User: What chemical problem does this site on the PqqD family protein from Bacteroidaceae pose for a 94-residue minibinder?

Target: MKIKENLLERKIGERYFLNSSDNGSCVYIMNETTHKIYSLIKDGKDIPEIIDQLFDEFDVDKIELEADVNACIKDMINAGVIIQ

Starting binder: SNLSFEKFEMPKRDIAIIVEFFAALDELEASGNGKASDYEKLLKRFKKKIEEDASPELLKKVKKVLKENEKNDNPEEVLDAILQAVLKAMDKNQ

In silico complex, binder last:
Amino acid sequence: MKIKENLLERKIGERYFLNSSDNGSCVYIMNETTHKIYSLIKDGKDIPEIIDQLFDEFDVDKIELEADVNACIKDMINAGVIIQ
Amino acid sequence: SNLSFEKFEMPKRDIAIIVEFFAALDELEASGNGKASDYEKLLKRFKKKIEEDASPELLKKVKKVLKENEKNDNPEEVLDAILQAVLKAMDKNQ
């Protein structure tokens, strides 16, 4: 999986604005942690690698983290931000 | 969950203004030579686009920020205040 080309992203305070040129009627806002997932995918990491890096950072159950990461990635795929 | 990915719908004319503005800011920052005069020029261009093309809802929000910052001589601070208000408006409008 990879990030769609020609996305506009910009940090505003603690959040990230994201827009695609071919979806001119909506925008996406992600927090810093979701932007880490976005960045790792952009760097070519797979889901197991993303979960391992976030697990080292968060004090949460790994199964709960896996579910949250997979749900977030599914949302990004449905939005057309992630291309498979 | 610590993960947030939220969708916001807004008028295409408002998105076009915001995207043009963010692209201009990214270009200016990438140059590494952004001066106060460059940010002032960008702020003037953004004000004009908002007044000419924005929806009544976005125009009202931006005008409020401009009034709150009318004595702020730092164009970069004024631009940041506008961006923060636009982001907060997205939260309230959805």

Expert: The site combines a strand edge offering backbone hydrogen bonds, a greasy sheet face bordered by arginines, and nonpolar side chains on neighboring helices. The starting binder meets it with a loop, a strand and helices 1 and 4. All structures and binding effects here are computed, not measured.

User: Is F to I at position 22, in helix 1, predicted to bind worse than the starting design?

Expert: No, far better, and it becomes the running best. Binder F22 lies against target L8, R10, I12 and F17. Isoleucine keeps all but I12, while binder L83 and Q84 reach target I12 and G13. The smaller, branched side chain may let both helices settle onto the sheet.

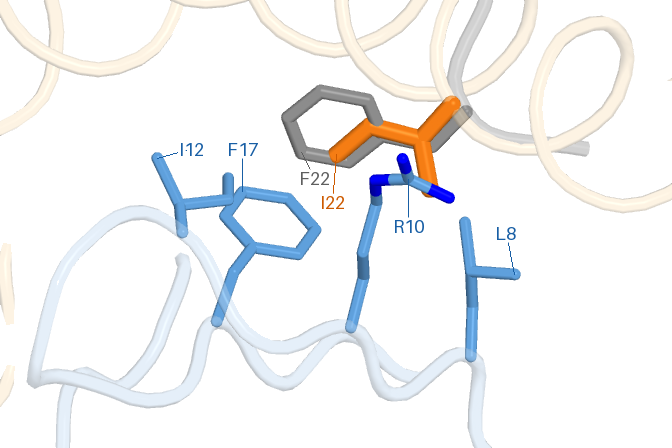
Position 22, F (old, gray) to I (new, orange), with target L8, R10, I12 and F17 in blue. Dashes in these pictures mark polar contacts in a single prediction; the discussion ignores those that don't recur across predictions.

User: Does predicted binding drop with E to D at position 6, L to V at 25, E to Q at 29 and L to I at 87?

Expert: Yes, sharply, so none is kept. Binder Q29 hydrogen-bonds to target R10 where glutamate made a salt bridge, and I87 gains target F17 but loses a backbone hydrogen bond to R15. Positions 6 and 25 keep their contacts. No single substitution can be blamed.

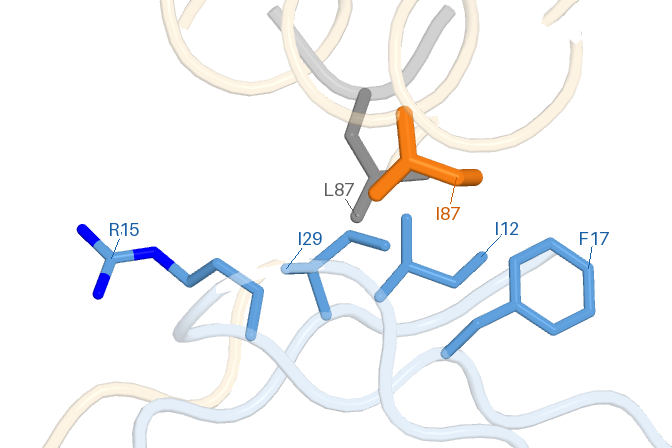
L to I at position 87, with target I12, R15, F17 and I29.

User: Is D to N at position 26 a predicted upgrade?

Expert: Yes, and it is carried forward. Binder D26 forms a salt bridge with target R10, whereas N26 hydrogen-bonds to both R10 and the backbone of target E9. An amide can donate as well as accept hydrogen bonds, which probably suits this spot better.

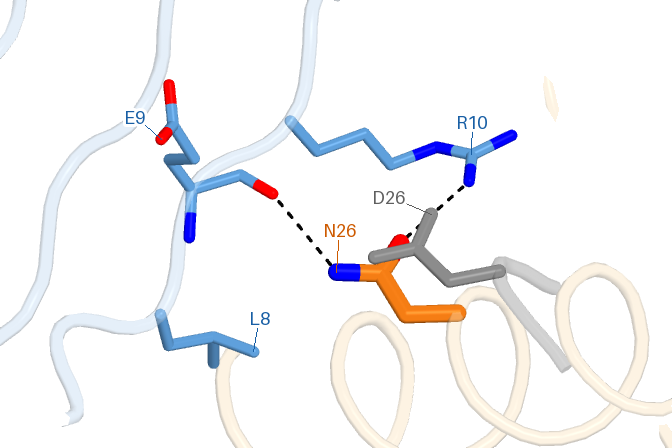
D to N at position 26, with target L8, E9 and R10.

User: Does E to K at position 6 strengthen predicted binding?

Expert: No, it matches the running best, so E6 stays. Either residue pairs its backbone with that of target I29, a bond that needs no particular side-chain charge.

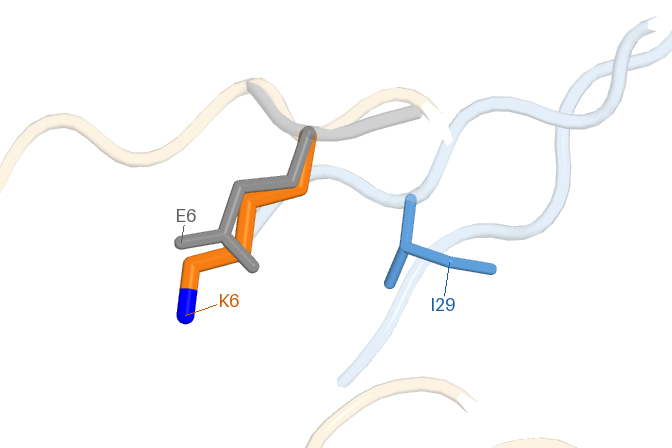
E to K at position 6, with target I29.

User: Is S to M at position 4 predicted to bind worse?

Expert: Yes, far worse, and serine stays. The backbone of binder S4 hydrogen-bonds to target N31 and T34. With methionine, the binder cannot be placed reliably. A long side chain may disturb this loop, but there are no trustworthy new contacts to confirm that.

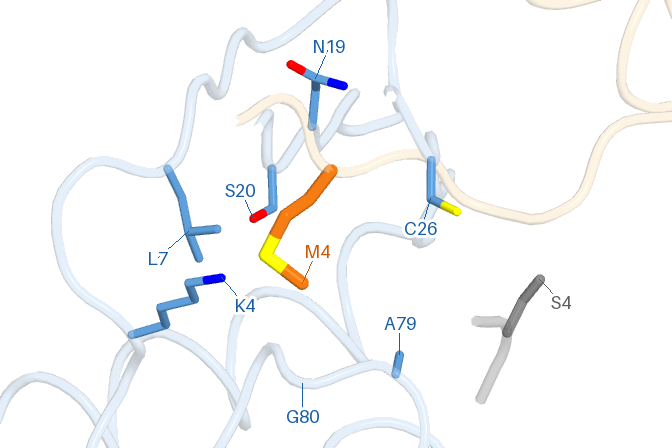
S to M at position 4, laid onto the earlier pose, with target residues including N19, C26 and A79.

User: Does predicted binding go down after I to E at position 22?

Expert: Yes, steeply, so I22 remains. Glutamate hydrogen-bonds to target N19 but gives up isoleucine's contacts with target L8, R10, I12 and F17. A charge likely sits poorly on this greasy patch.

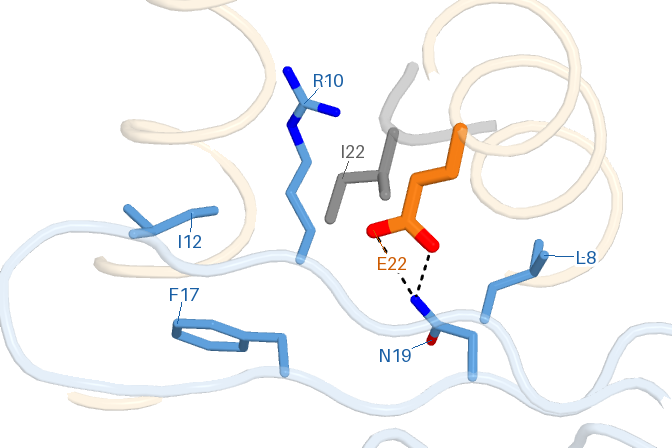
I to E at position 22, with target L8, R10, I12, F17 and N19.

User: Is E to D at position 29 an upgrade in the predictions?

Expert: No, it's a sideways move and isn't kept. The shorter acid still forms the salt bridge with target R10, so length seems to matter little.

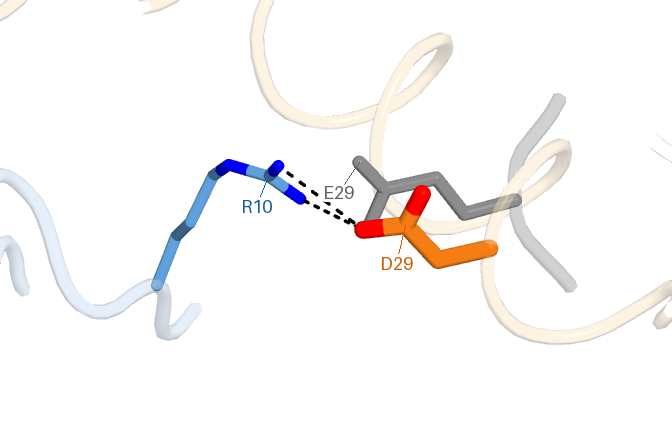
E to D at position 29, with target R10.

User: Is stronger binding expected from E to H at position 6, I to V at 15, M to L at 90 and D to V at 91?

Expert: Yes, and all four join the running best. Binder H6 keeps the backbone pairing, V15 adds target G24 to its contacts with S25 and V27, and L90 stays against target I29. Binder V91 trades a salt bridge with target R15 for contact with I29. More nonpolar cover there may help, but the credit belongs to the group.

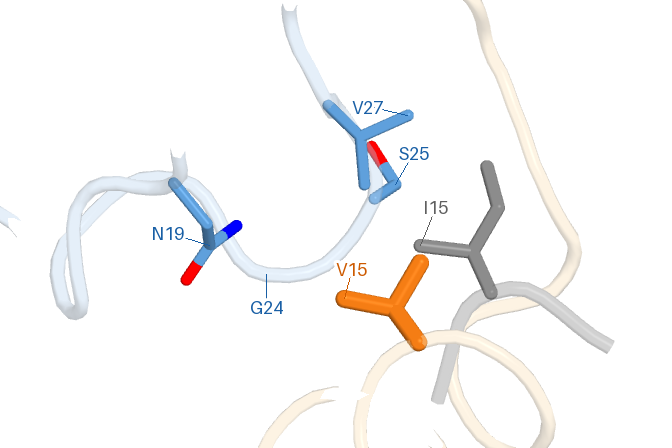
I to V at position 15, with target N19, G24, S25 and V27.

User: Is L to V at position 83, in helix 4, predicted to be worse?

Expert: Yes, worse, and leucine stays. Valine still touches target I12, but binder I22, Q84 and L87 lose contact with target I12, G13 and R15, respectively. A shorter side chain may shift how the helices sit, and a new salt bridge from binder D80 to target R10 doesn't compensate.

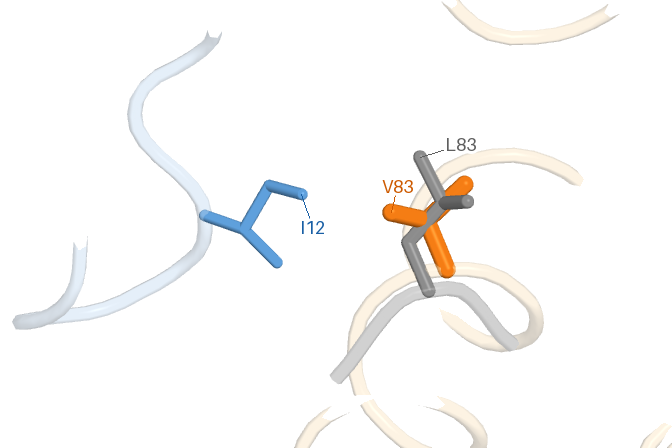
L to V at position 83, with target I12.

User: Does predicted binding fall after E to R at position 29?

Expert: No, it stays level, so E29 is retained. The salt bridge to target R10 disappears and arginine only grazes target I12, while binder K7 gains contact with target A79. That bridge appears dispensable.

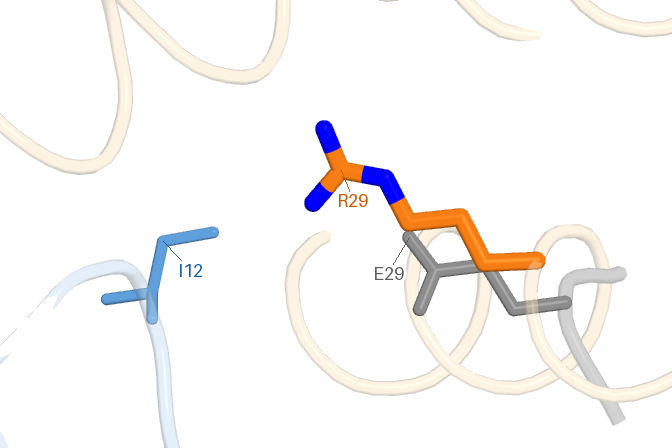
E to R at position 29, with the old binder laid onto the new pose and target I12 shown.

User: Is L to M at position 83 a predicted upgrade?

Expert: No, a sideways move, leaving L83 in place. Both side chains rest against target I12. Methionine presumably supplies the reach that valine lacks.

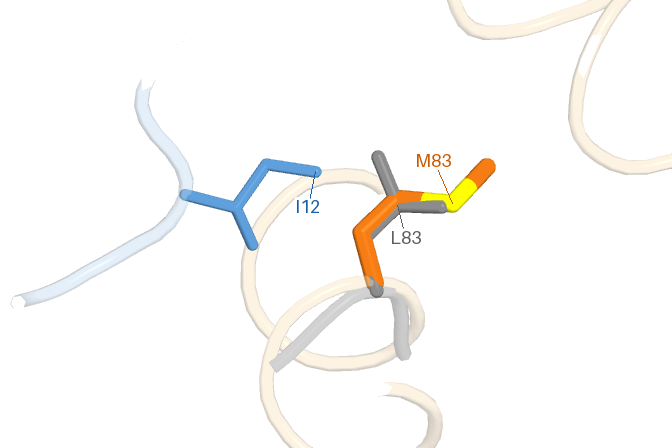
L to M at position 83, with target I12.

User: Does I to L at position 22 bring stronger computed binding?

Expert: No, it weakens, and isoleucine stays. Leucine meets the same target residues, L8, R10, I12 and F17, though binder L87 loses target R15. The contacts explain little, but isoleucine's branching near the backbone may fit more closely.

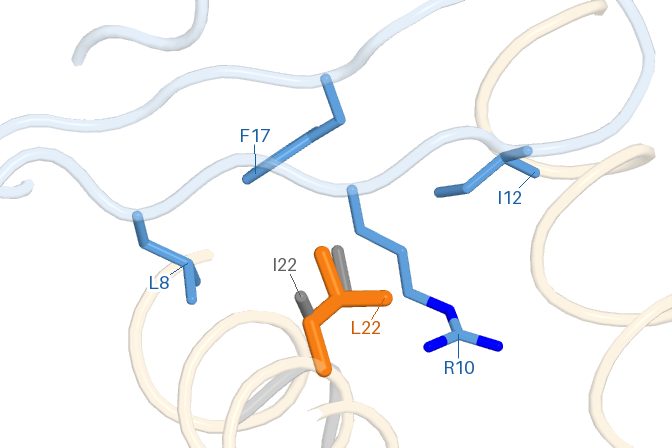
I to L at position 22, with target L8, R10, I12 and F17.

User: Is a design with S to M at position 4, F to K at 5, F to L at 8 and Q to N at 84 predicted to bind worse?

Expert: Yes, far worse, with no dependable binding arrangement, and all four are dropped. In the running best, binder F5 nestles among target Y28, M30, D75, M76, A79 and V81, a largely nonpolar pocket unlikely to welcome lysine. Binder F8 meets target V27 and I29, and Q84 meets I12 and G13. But M4 alone is enough for such a collapse, so the other substitutions can't be judged.

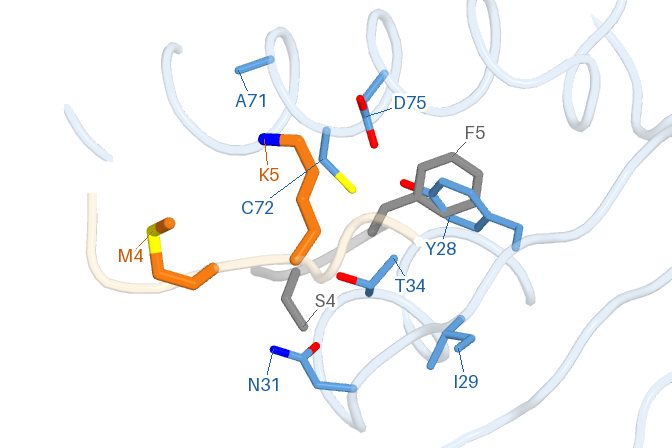
F to K at position 5 and S to M at position 4, with target residues including Y28, N31, T34 and D75.

User: Does predicted binding decline with V to L at position 15?

Expert: No, it holds level, and V15 stays. Leucine keeps target G24, S25 and V27 and adds F17, while binder F5 loses target M30. There seems to be room for either size.

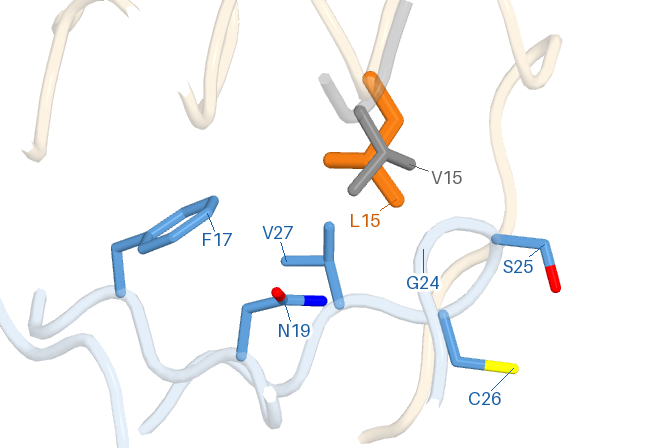
V to L at position 15, with target residues including F17, G24, S25 and V27.

User: Are K to T at position 7 and F to I at 8 together a predicted upgrade?

Expert: Yes, and both are carried forward. Binder T7 keeps target Y28 but leaves C26. Binder I8 preserves the backbone pairing with target V27 and the contact with I29, and now rests against V27 too. Both new residues favor strand geometry, which may steady the pairing, though neither is isolated.

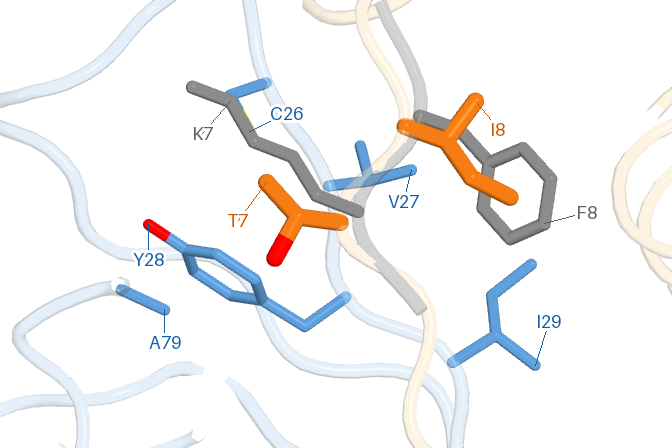
K to T at position 7 and F to I at position 8, with target C26, V27, Y28, I29 and A79.

User: Does L to F at position 90 give stronger predicted binding?

Expert: No, it matches the running best, so L90 remains. The ring touches target I29 just as leucine does, and its extra bulk finds no new partner.

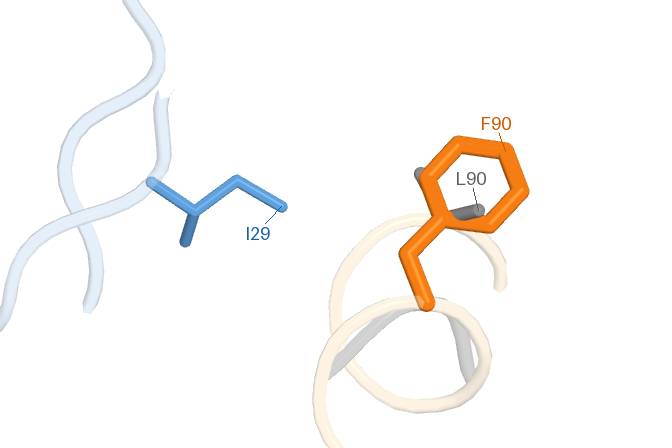
L to F at position 90, with target I29.

User: Is predicted binding worse with S to Q at position 4, M to Y at 10, V to H at 15 and I to W at 22?

Expert: Yes, far worse, and none is kept. Binder Q4 retains the backbone bonds, Y10 adds a hydrogen bond to target N19, and H15 bonds to the backbone of target G24 but loses V27. Binder W22 leaves target I12 and spreads to E9, L18, N19 and V27, while binder I18 and V19 lose target F17 and L8. The bulk may displace helix 1, but the cause can't be assigned to one substitution.

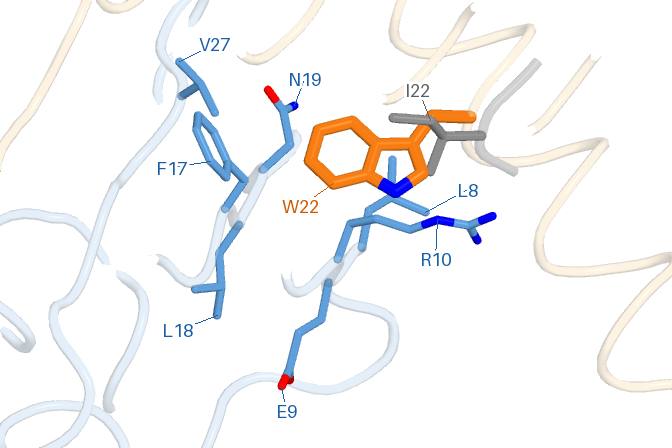
I to W at position 22, with the old binder laid onto the new pose and target residues including L8, F17, N19 and V27.

User: Which design comes out best overall?

Expert: The one carrying H6, T7, I8, V15, I22, N26, L90 and V91. It is predicted to bind far better than the start, with a confidently modelled interface.

Final binder: SNLSFHTIEMPKRDVAIIVEFIAALNELEASGNGKASDYEKLLKRFKKKIEEDASPELLKKVKKVLKENEKNDNPEEVLDAILQAVLKALVKNQ

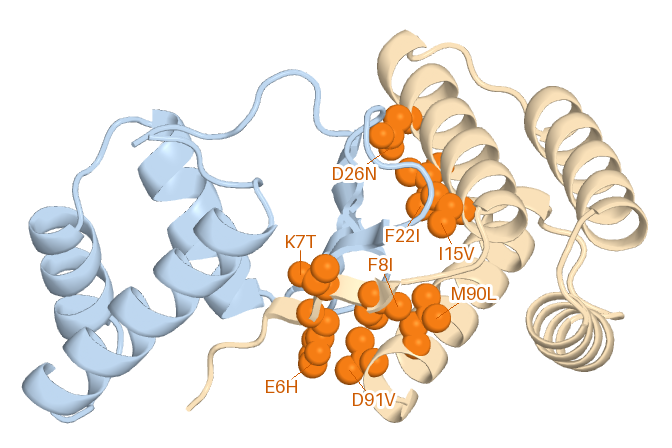
The final complex, with the target pale blue, the binder pale orange and side chains that differ from the start as orange spheres.

User: What does this target want from a binder?

Expert: The predictions favor backbone pairing from binder positions 4, 6, 8 and 10 to target N31, I29, V27 and S25, with serine at 4 and T7 and I8 as a pair. Binder L3 and F5 supply nonpolar contact with the target's helices, though neither is varied alone.

On the sheet face, they favor isoleucine at binder position 22, leucine or methionine at 83, and asparagine at 26 beside target E9 and R10. Nonpolar binder residues at 87, 90 and 91 cover target I29. Charge matters little at binder positions 6 and 29, and 15 and 90 tolerate larger nonpolar side chains.

They disfavor methionine at binder position 4, valine at 83, and glutamate, phenylalanine or even leucine at 22. Overall, well-fitted nonpolar side chains and backbone hydrogen bonds appear to count for more than salt bridges or added bulk.